# Designing an antibody against an IS5 family transposase

The target is an IS5 family transposase from Enterobacteriaceae, possibly just one domain of it. The site is a surface of beta strands and adjoining loops.

Target sequence: TRGEIAHLVIDSTGLKVFGEGEWKVRKHGKERRRIWRKLHLAVDSNTHEVVCADLSLNNVTDSEAFPGLIRQTHRKIRAAAADGAYDTRLCHDELSRKKISALIPPRKGAGYWPGEYADRNRAVANQRLSGSNARWK

The binder is an antibody Fv, which starts as: VH: QVQLKQSDAELVKPGASVKISCKASGYNSINHFMHWVKQKPEQGLDWIGYILILLGFSKYNEKFKDKVTLTADKSSSTASMHLNSLTSEDSAVYFCKRRDHDFFYWGQGTTLTVSS VL: DILMTQSHKFMSTSVGDRVSITCKASQDIARSLAWYQQKPGRSPKVLIYSASRRYTGVPDRFTGSGSGTDFTLTISNVQSEDLTDYFCQQDLSLSSTFGVGTKLELK

The two are predicted to dock like this:
Amino acid sequence: TRGEIAHLVIDSTGLKVFGEGEWKVRKHGKERRRIWRKLHLAVDSNTHEVVCADLSLNNVTDSEAFPGLIRQTHRKIRAAAADGAYDTRLCHDELSRKKISALIPPRKGAGYWPGEYADRNRAVANQRLSGSNARWK
Amino acid sequence: QVQLKQSDAELVKPGASVKISCKASGYNSINHFMHWVKQKPEQGLDWIGYILILLGFSKYNEKFKDKVTLTADKSSSTASMHLNSLTSEDSAVYFCKRRDHDFFYWGQGTTLTVSS
Amino acid sequence: DILMTQSHKFMSTSVGDRVSITCKASQDIARSLAWYQQKPGRSPKVLIYSASRRYTGVPDRFTGSGSGTDFTLTISNVQSEDLTDYFCQQDLSLSSTFGVGTKLELK
């Protein structure tokens, strides 16, 4: 058994796909068209090693890619940290099912969710009480 | 032991472009990030972005996305930062840095001076 | 973005004193915080990582504490070589951010 991951950091980045060499090479009077993709990453914040990685077209949202990304590892994870793009029921449900604590700030203007989202709704309440750059949890 | 060796100081004119390199030697893991940081005289550290050397994928601080392009050559263990359309605001010391588990590595810094 | 705030840009102290430098994060970063020392003309050197773990070769007089949003670097028995710049950095997110730094000066 490999060690537990205390904090898994989730993020994405847009990518340019470079052709031949460093930048563009003009052939036959045309520039090669760059194709945007997203790289979705899960990184152990203590070791800074990439644990999971997935590539998607840029129209796949961060939260849509999240369940498949997390399923790439079977290691126990205590908490997952991500930005507000991951503040969705899909992401919180996946984390809850795997018993992973969510360190995800609520989206701007976030409302409460009915059901078993106590920790997330507490973060929304804390955000509202702050009245500005709210701290979640 | 990993050592990060950066290219020599540069003196360039406004409007030019420059390439600053960072070569890793010793043990080398390509499954880690190389970060770049800017420091103007008597000022703090600005994170520029990272490149994941294995895949050549990079992410940029929004502040620098139109100024900087990060590349990597996996075979030579060299990451490079390209700065375009230089102005005096780009004069600074630039560092590459990397963390592998409990080990922290910083390059020696590359001083860029943009002067007319 | 996670903002790192060091509220004091300058702090005055004397050799032999105890001084505490603070850093606040704009959101919970757990224990994912590093402290750096930087002398003029040199690269930053890590002193503390994971909030409280001393890096190899760092003297015992440097200690780190805190978690969540409030972090402290404490230097006991300040030495003359300690009169330089100190930066905090969060590394919970991949978009790393640094505090503006605190310069420790002779009183």
């Amino acid at each position: 058994t490999r060690g537990e991951i205390a904090h898994l950091v989730i993020d994405s980045t847009g990518l340019k796909v470079f052709g031949e060499g460093e930048w563009k090479v003009r052939k036959h009077g045309k520039e090669r068209r760059r194709i945007w993709r997203k790289l979705h990453l899960a990184v152990d914040s203590n070791t800074h090693e990439v644990v999971c990685a997935d590539l998607s077209l840029n129209n796949v949202t961060d939260s849509e890619a999240f369940p498949g990304l997390i399923r790439q590892t079977h290691r126990k994870i205590r908490a997952a940290a991500a930005d507000g793009a991951y503040d969705t029921r899909l992401c919180h449900d996946e984390l809850s099912r795997k018993k992973i604590s969510a360190l995800i700030p609520p989206r701007k203007g976030a409302g409460y969710w009915p059901g078993e989202y106590a920790d997330r709704n507490r973060a929304v309440a804390n955000q509202r009480l702050s009245g500005s750059n709210a701290r979640w949890k | 032991q990993v050592q990060l060796k950066q290219s020599d100081a540069e003196l360039v004119k406004p409007g030019a472009s420059v390439k600053i390199s960072c070569k890793a030697s010793g043990y080398n893991s390509i499954n880690h990030f190389m970060h770049w940081v800017k420091q103007k005289p008597e000022q703090g550290l600005d994170w520029i972005g990272y490149i994941l050397i294995l895949l050549g994928f990079s992410k940029y601080n929004e502040k620098f996305k139109d100024k900087v392009t990060l590349t990597a050559d996996k075979s030579s263990s060299t990451a490079s930062m390209h700065l375009n359309s230089l102005t005096s605001e780009d004069s600074a010391v630039y560092f590459c840095k990397r963390r592998d588990h409990d080990f922290f590595y910083w390059g020696q810094g590359t001083t860029l001076t943009v002067s007319s | 973005d996670i903002l790192m705030t060091q509220s004091h840009k300058f702090m005055s102290t004397s050799v032999g004193d105890r001084v505490s430098i603070t850093c606040k994060a704009s959101q919970d970063i757990a224990r994912s915080l590093a402290w750096y020392q930087q002398k003029p003309g040199r690269s930053p050197k890590v002193l503390i990582y994971s909030a409280s773990r001393r890096y190899t070769g760092v003297p015992d007089r440097f200690t780190g504490s805190g978690s969540g949003t409030d972090f402290t670097l404490t230097i006991s028995n300040v030495q003359s070589e300690d009169l330089t710049d100190y930066f905090c950095q969060q590394d919970l997110s991949l978009s790393s951010t640094f505090g503006v730094g605190t310069k420790l000066e002779l009183k």

Residues are numbered sequentially along each chain shown, not by an antibody convention. All structures, and all gains or losses of binding, are computed rather than measured. Each mutant is made from the best design so far, the incumbent, and compared with it.

## Mutant 1

Are heavy-chain L55D and light-chain D91P together deleterious to predicted binding?

Yes, severely, and the starting design stays. Heavy-chain L55 rests against target L39, and light-chain D91 against target H48, but the mutant cannot be placed reliably. A charge beside leucine may be costly, or proline may distort CDR-L3.

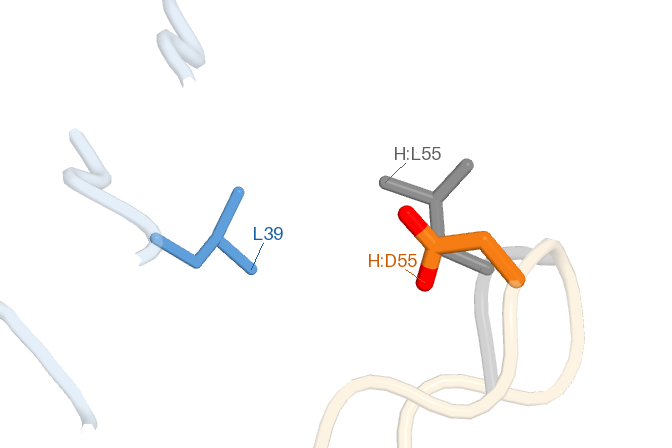
Heavy-chain L55D is overlaid on the earlier pose, with the old side chain gray, the new one orange and target L39 blue. These views use one predicted model apiece and draw its polar contacts as dashes; the text follows the consensus of the predictions, so the two can differ.

## Mutant 2

True or false: would heavy-chain N31R, S58A and R99W cost the binder some predicted binding?

True, a great deal, so the incumbent stands. N31 only grazes target V50, and S58 bonds to target T13 through its backbone, as alanine also could. R99 lies against target N46 and H48, hydrogen-bonding to both. No dependable pose emerges, and replacing this flexible donor with a rigid ring is a plausible cause.

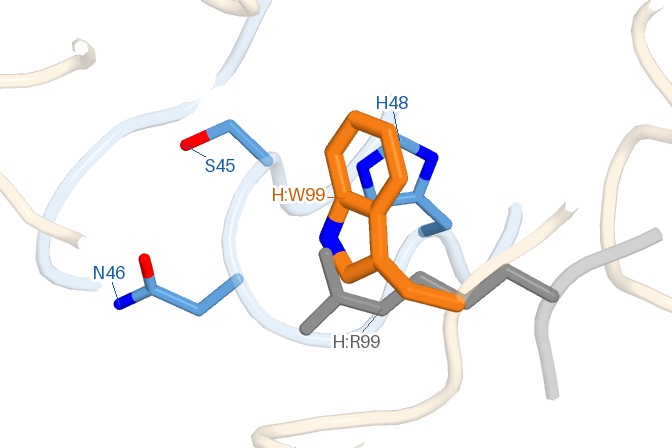
Heavy-chain R99W is shown with target S45, N46 and H48.

## Mutant 3

Should heavy-chain H32Y with light-chain S32L be considered a downgrade?

No, it is a large predicted upgrade, and both substitutions carry forward. Light-chain S32 only brushes target S45, whereas leucine packs against both S45 and H7. Nearby, light-chain L92 gains a backbone hydrogen bond to target S45, light-chain L94 reaches target V9, and light-chain D91 trades packing against target H48 for a hydrogen bond.

Heavy-chain H32 rests on target E49, but the tyrosine finds no lasting partner. Leucine filling a gap is therefore the likelier explanation, though neither substitution is tested alone.

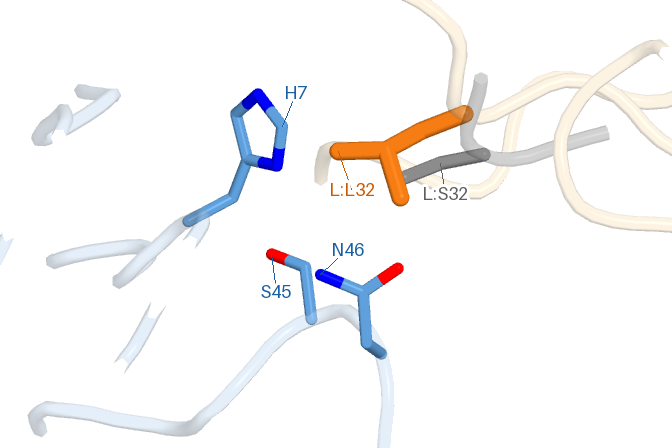
Light-chain S32L is shown with target H7, S45 and N46.

## Mutant 4

Would you keep or drop heavy-chain L52W with light-chain S50T?

Drop it; predicted binding suffers badly. Heavy-chain L52 sits against target V50, while light-chain S50 hardly meets target N46. Tryptophan may be too bulky for this hydrophobic patch, but the mutant's placement is too uncertain to show a clash.

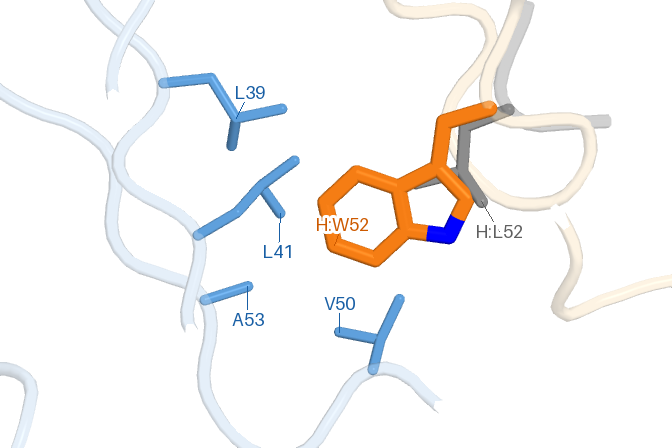
Heavy-chain L52W is overlaid on the earlier pose beside target L39, L41, V50 and A53.

## Mutant 5

Is combining heavy-chain F33T and K59H with light-chain L32Q deleterious?

Yes, modelled binding falls sharply, and the incumbent stays. Heavy-chain F33 covers target L41, V43 and V50, heavy-chain K59 forms a salt bridge with target D11, and light-chain L32 meets target H7 and S45. The mutant has no convincing pose, and each substitution could contribute: threonine covers less surface, histidine is mostly uncharged, and glutamine is more polar than leucine.

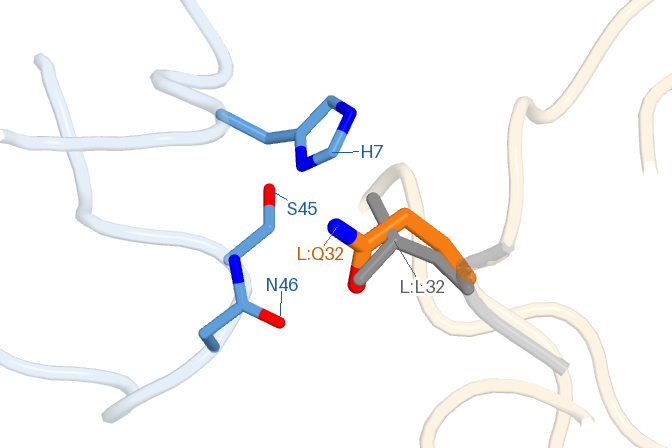
Light-chain L32Q is overlaid on the earlier pose beside target H7, S45 and N46.

## Mutant 6

True or false: would heavy-chain L52I with light-chain L94H sacrifice binding?

True, the predicted loss is large, and neither is kept. Heavy-chain L52 contacts target V50, and light-chain L94 lies across target V9 and V43. Polar histidine may suit those valines poorly, and isoleucine branches differently from leucine, but there is no trustworthy structure to check either idea.

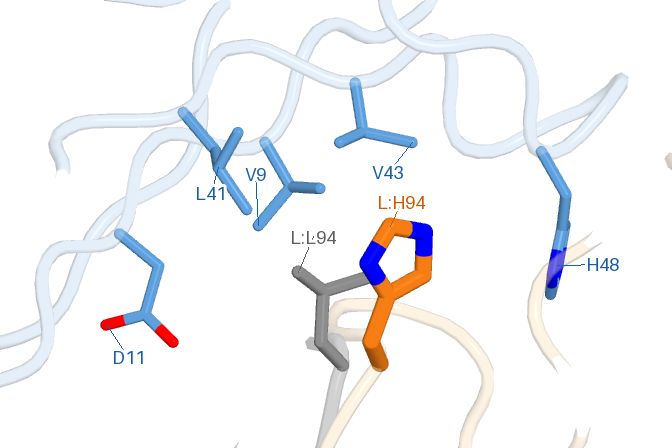
Light-chain L94H is overlaid on the earlier pose beside target V9, D11 and V43.

## Mutant 7

Do heavy-chain Y50N, D100K and H101K amount to a downgrade?

No, they are a predicted upgrade, and all three enter the incumbent. In CDR-H3, K101 keeps histidine's backbone hydrogen bond to target T47 and its packing against target E49. It gives up packing against T47 but adds a salt bridge to E49, which may explain the gain. Position 100 skims target T47 before and after, and position 50 loses a faint contact with target L41.

Heavy-chain Y32 may also help, as it now lies against target H48 and E49 and hydrogen-bonds to the latter. Meanwhile, heavy-chain F33 and F57 stop packing against target V50 and L15, respectively.

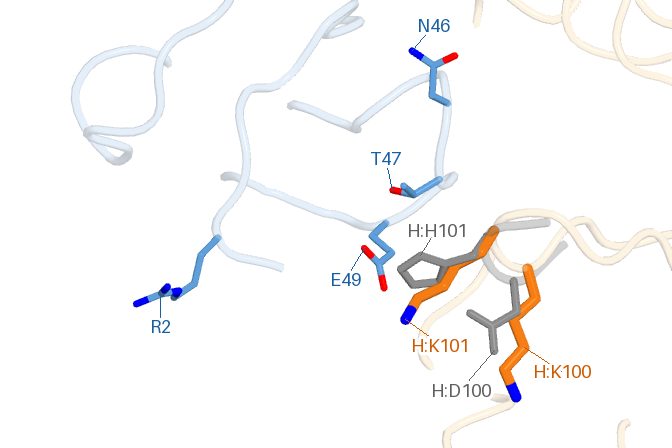
Heavy-chain H101K and D100K are shown with target N46, T47 and E49.

## Mutant 8

Would you keep or drop heavy-chain L55M with light-chain L32K and S93D?

Drop it; binding is expected to be much weaker. Heavy-chain L55 has only glancing contact with target L39, L41 and A53, as does light-chain S93 with target V9. Light-chain L32 is more closely engaged, against target H7 and S45, so a charge there is a reasonable suspect. The new contacts are unresolved.

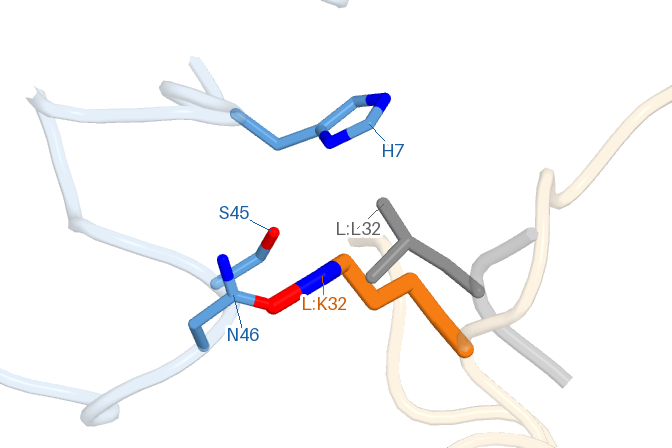
Light-chain L32K is shown with target H7, S45 and N46.

## Mutant 9

Are heavy-chain R99G and light-chain S50G deleterious?

Yes, predicted binding drops steeply, and both are discarded. Heavy-chain R99 hydrogen-bonds to the backbone of target N46 and leans on target H48, while light-chain S50 just brushes N46. The mutant finds no reliable pose. Glycine cannot replace arginine's side-chain contacts and may loosen both loops.

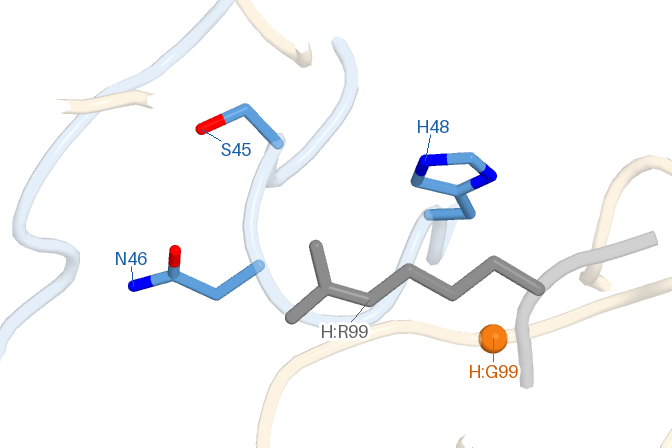
Heavy-chain R99G is shown with target S45, N46 and H48.

## Mutant 10

True or false: would heavy-chain L52G with light-chain L94F weaken predicted binding?

True, greatly, so the incumbent remains. Light-chain F94 retains leucine's contacts with target V9 and V43 and adds target D11. Heavy-chain G52 loses leucine's slight touch on target L41 and V50. Heavy-chain Y32 also releases target H48 and E49, while heavy-chain N31 picks up target E49 and V50. The added contacts apparently do not compensate, and an aromatic ring may be an unfavorable neighbor for charged D11.

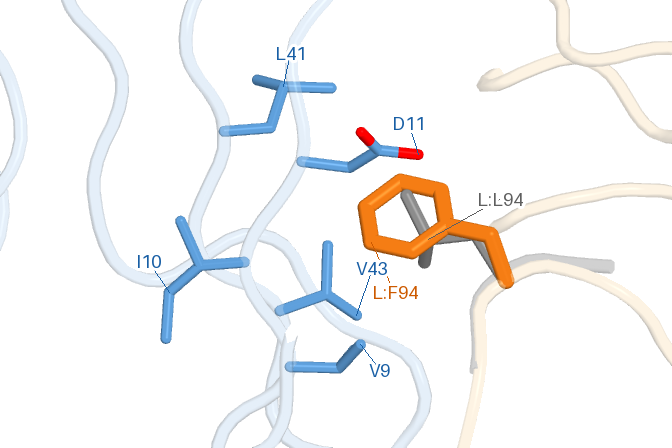
Light-chain L94F is shown with target V9, D11 and V43.

## Mutant 11

Should light-chain A30F with L32I count as a downgrade?

Yes, a large predicted one, and it is set aside. Both CDR-L1 residues originally pack against target H7, and L32 also meets target S45. Phenylalanine may crowd the histidine, and isoleucine may fit less well than leucine, though the mutant's position remains uncertain.

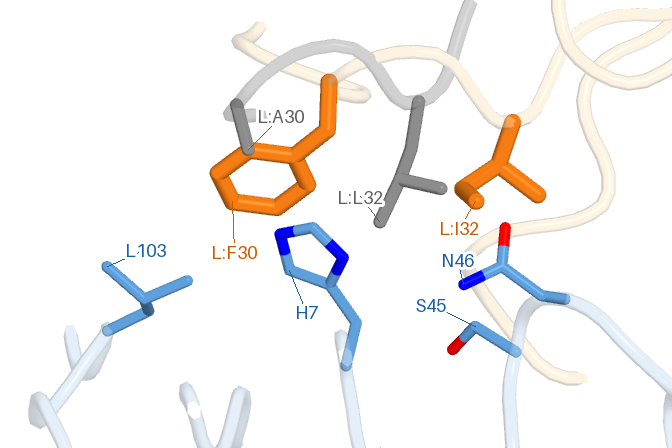
Light-chain L32I and A30F are shown with target H7, S45, N46 and L103.

## Mutant 12

Would you keep or drop light-chain L92V with L94P?

Drop it; computed binding is far poorer. L92 touches target A81 and makes a backbone hydrogen bond to target S45, while L94 covers target V9 and V43. No credible pose survives. Both replacements have less reach, and proline may also reshape CDR-L3.

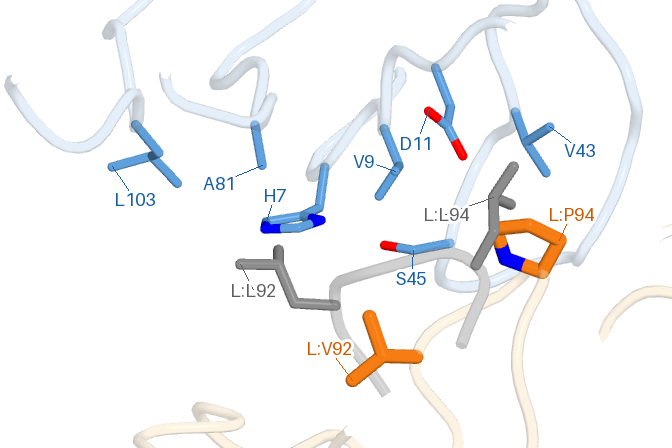
Light-chain L94P and L92V are shown with target V9, V43, S45 and A81.

## Mutant 13

Is heavy-chain I53M with light-chain D28N and S96T deleterious?

No, it is predicted to be advantageous and becomes the incumbent. Light-chain position 28 rests on target L103 before and after, and neutral asparagine may suit that hydrophobic neighbor better than aspartate. The other two positions have no persistent target contact in either form, and light-chain D91 loses its hydrogen bond to target H48. The contacts alone do not explain the gain.

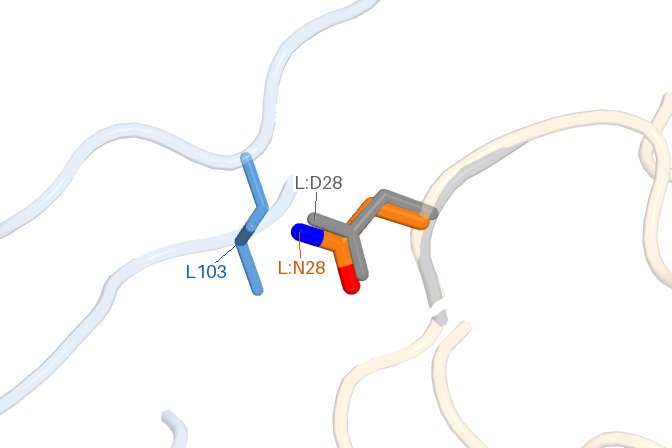
Light-chain D28N is shown with target L103.

## Mutant 14

True or false: would heavy-chain L55G with light-chain N28L and L32I cost binding?

True, much predicted binding is lost, and none is retained. Light-chain position 28 still meets target L103, but light-chain I32 holds target H7 without leucine's contact to S45. Heavy-chain G55 gives up marginal contacts with target L39, L41, V50 and A53.

The binder also shifts: heavy-chain N31 and F33 engage target V50, while heavy-chain Y32 leaves target H48 and E49. The loss may reflect this wider rearrangement.

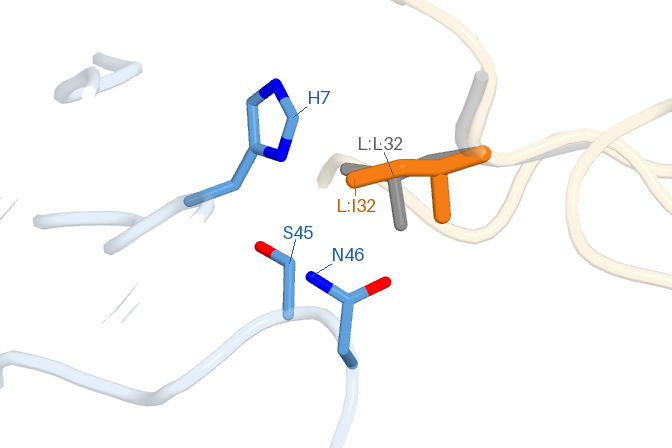
Light-chain L32I is shown with target H7, S45 and N46.

## Mutant 15

Is the combination of heavy-chain Y32D and F57Y with light-chain L92A a downgrade?

Yes, a large predicted downgrade, so the incumbent holds. Heavy-chain D32 only grazes target H48 and loses tyrosine's grip on target E49, which may repel it. Light-chain A92 loses the backbone bond to target S45 and close packing against target A81. Heavy-chain Y57 keeps target T13, L39 and L41 but exchanges packing against target D11 and S12 for a hydrogen bond to D11.

Elsewhere, heavy-chain K59 loses its bond to target S12, and packing lapses between heavy-chain K101 and target E49 and between light-chain A30 and target H7.

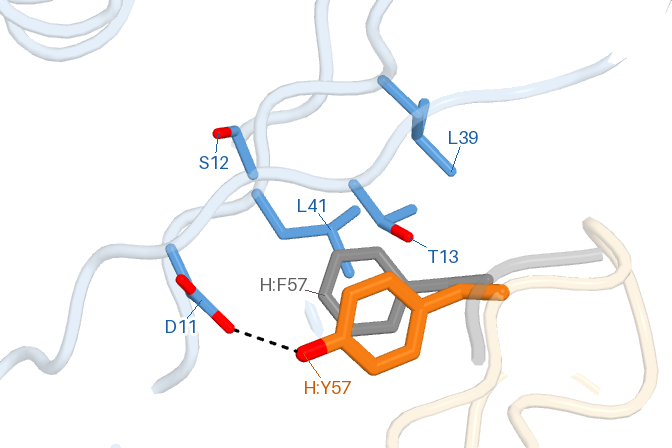
Heavy-chain F57Y is shown with target D11, S12, T13, L39 and L41.

## What the predictions favor

Mutant 13 is the best design, with predicted binding far better than at the start. It carries heavy-chain H32Y, Y50N, I53M, D100K and H101K, and light-chain D28N, S32L and S96T.

Final sequence: VH: QVQLKQSDAELVKPGASVKISCKASGYNSINYFMHWVKQKPEQGLDWIGNILMLLGFSKYNEKFKDKVTLTADKSSSTASMHLNSLTSEDSAVYFCKRRKKDFFYWGQGTTLTVSS VL: DILMTQSHKFMSTSVGDRVSITCKASQNIARLLAWYQQKPGRSPKVLIYSASRRYTGVPDRFTGSGSGTDFTLTISNVQSEDLTDYFCQQDLSLSTTFGVGTKLELK

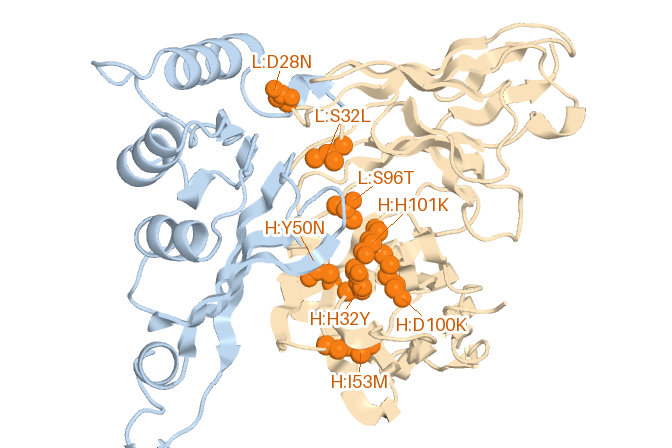
The final complex shows the target in pale blue, the binder in pale orange and side chains changed from the start as orange spheres.

Because substitutions always come in groups, preferences at single positions are inferences. On the heavy chain, the predictions favor aromatic F33 and F57 over the target's hydrophobic L39, L41 and V43, and positive K59 and K101 opposite target D11 and E49. Heavy-chain Y32 and R99 add packing and hydrogen bonds around target N46, H48 and E49, while the backbones of heavy-chain S58 and K101 bond to target T13 and T47.

On the light chain, they favor leucines at 32, 92 and 94, together covering target H7, V9, V43, S45 and A81. A small residue at 30 and perhaps a neutral amide at 28 complete that face.

They weigh against replacing heavy-chain R99, making light-chain position 32 polar, charged or beta-branched, shortening light-chain L92, or putting a ring at light-chain position 94. Even the lightly engaged heavy-chain L52 and L55 seem best left alone, since every mutant that alters either is predicted to bind far worse.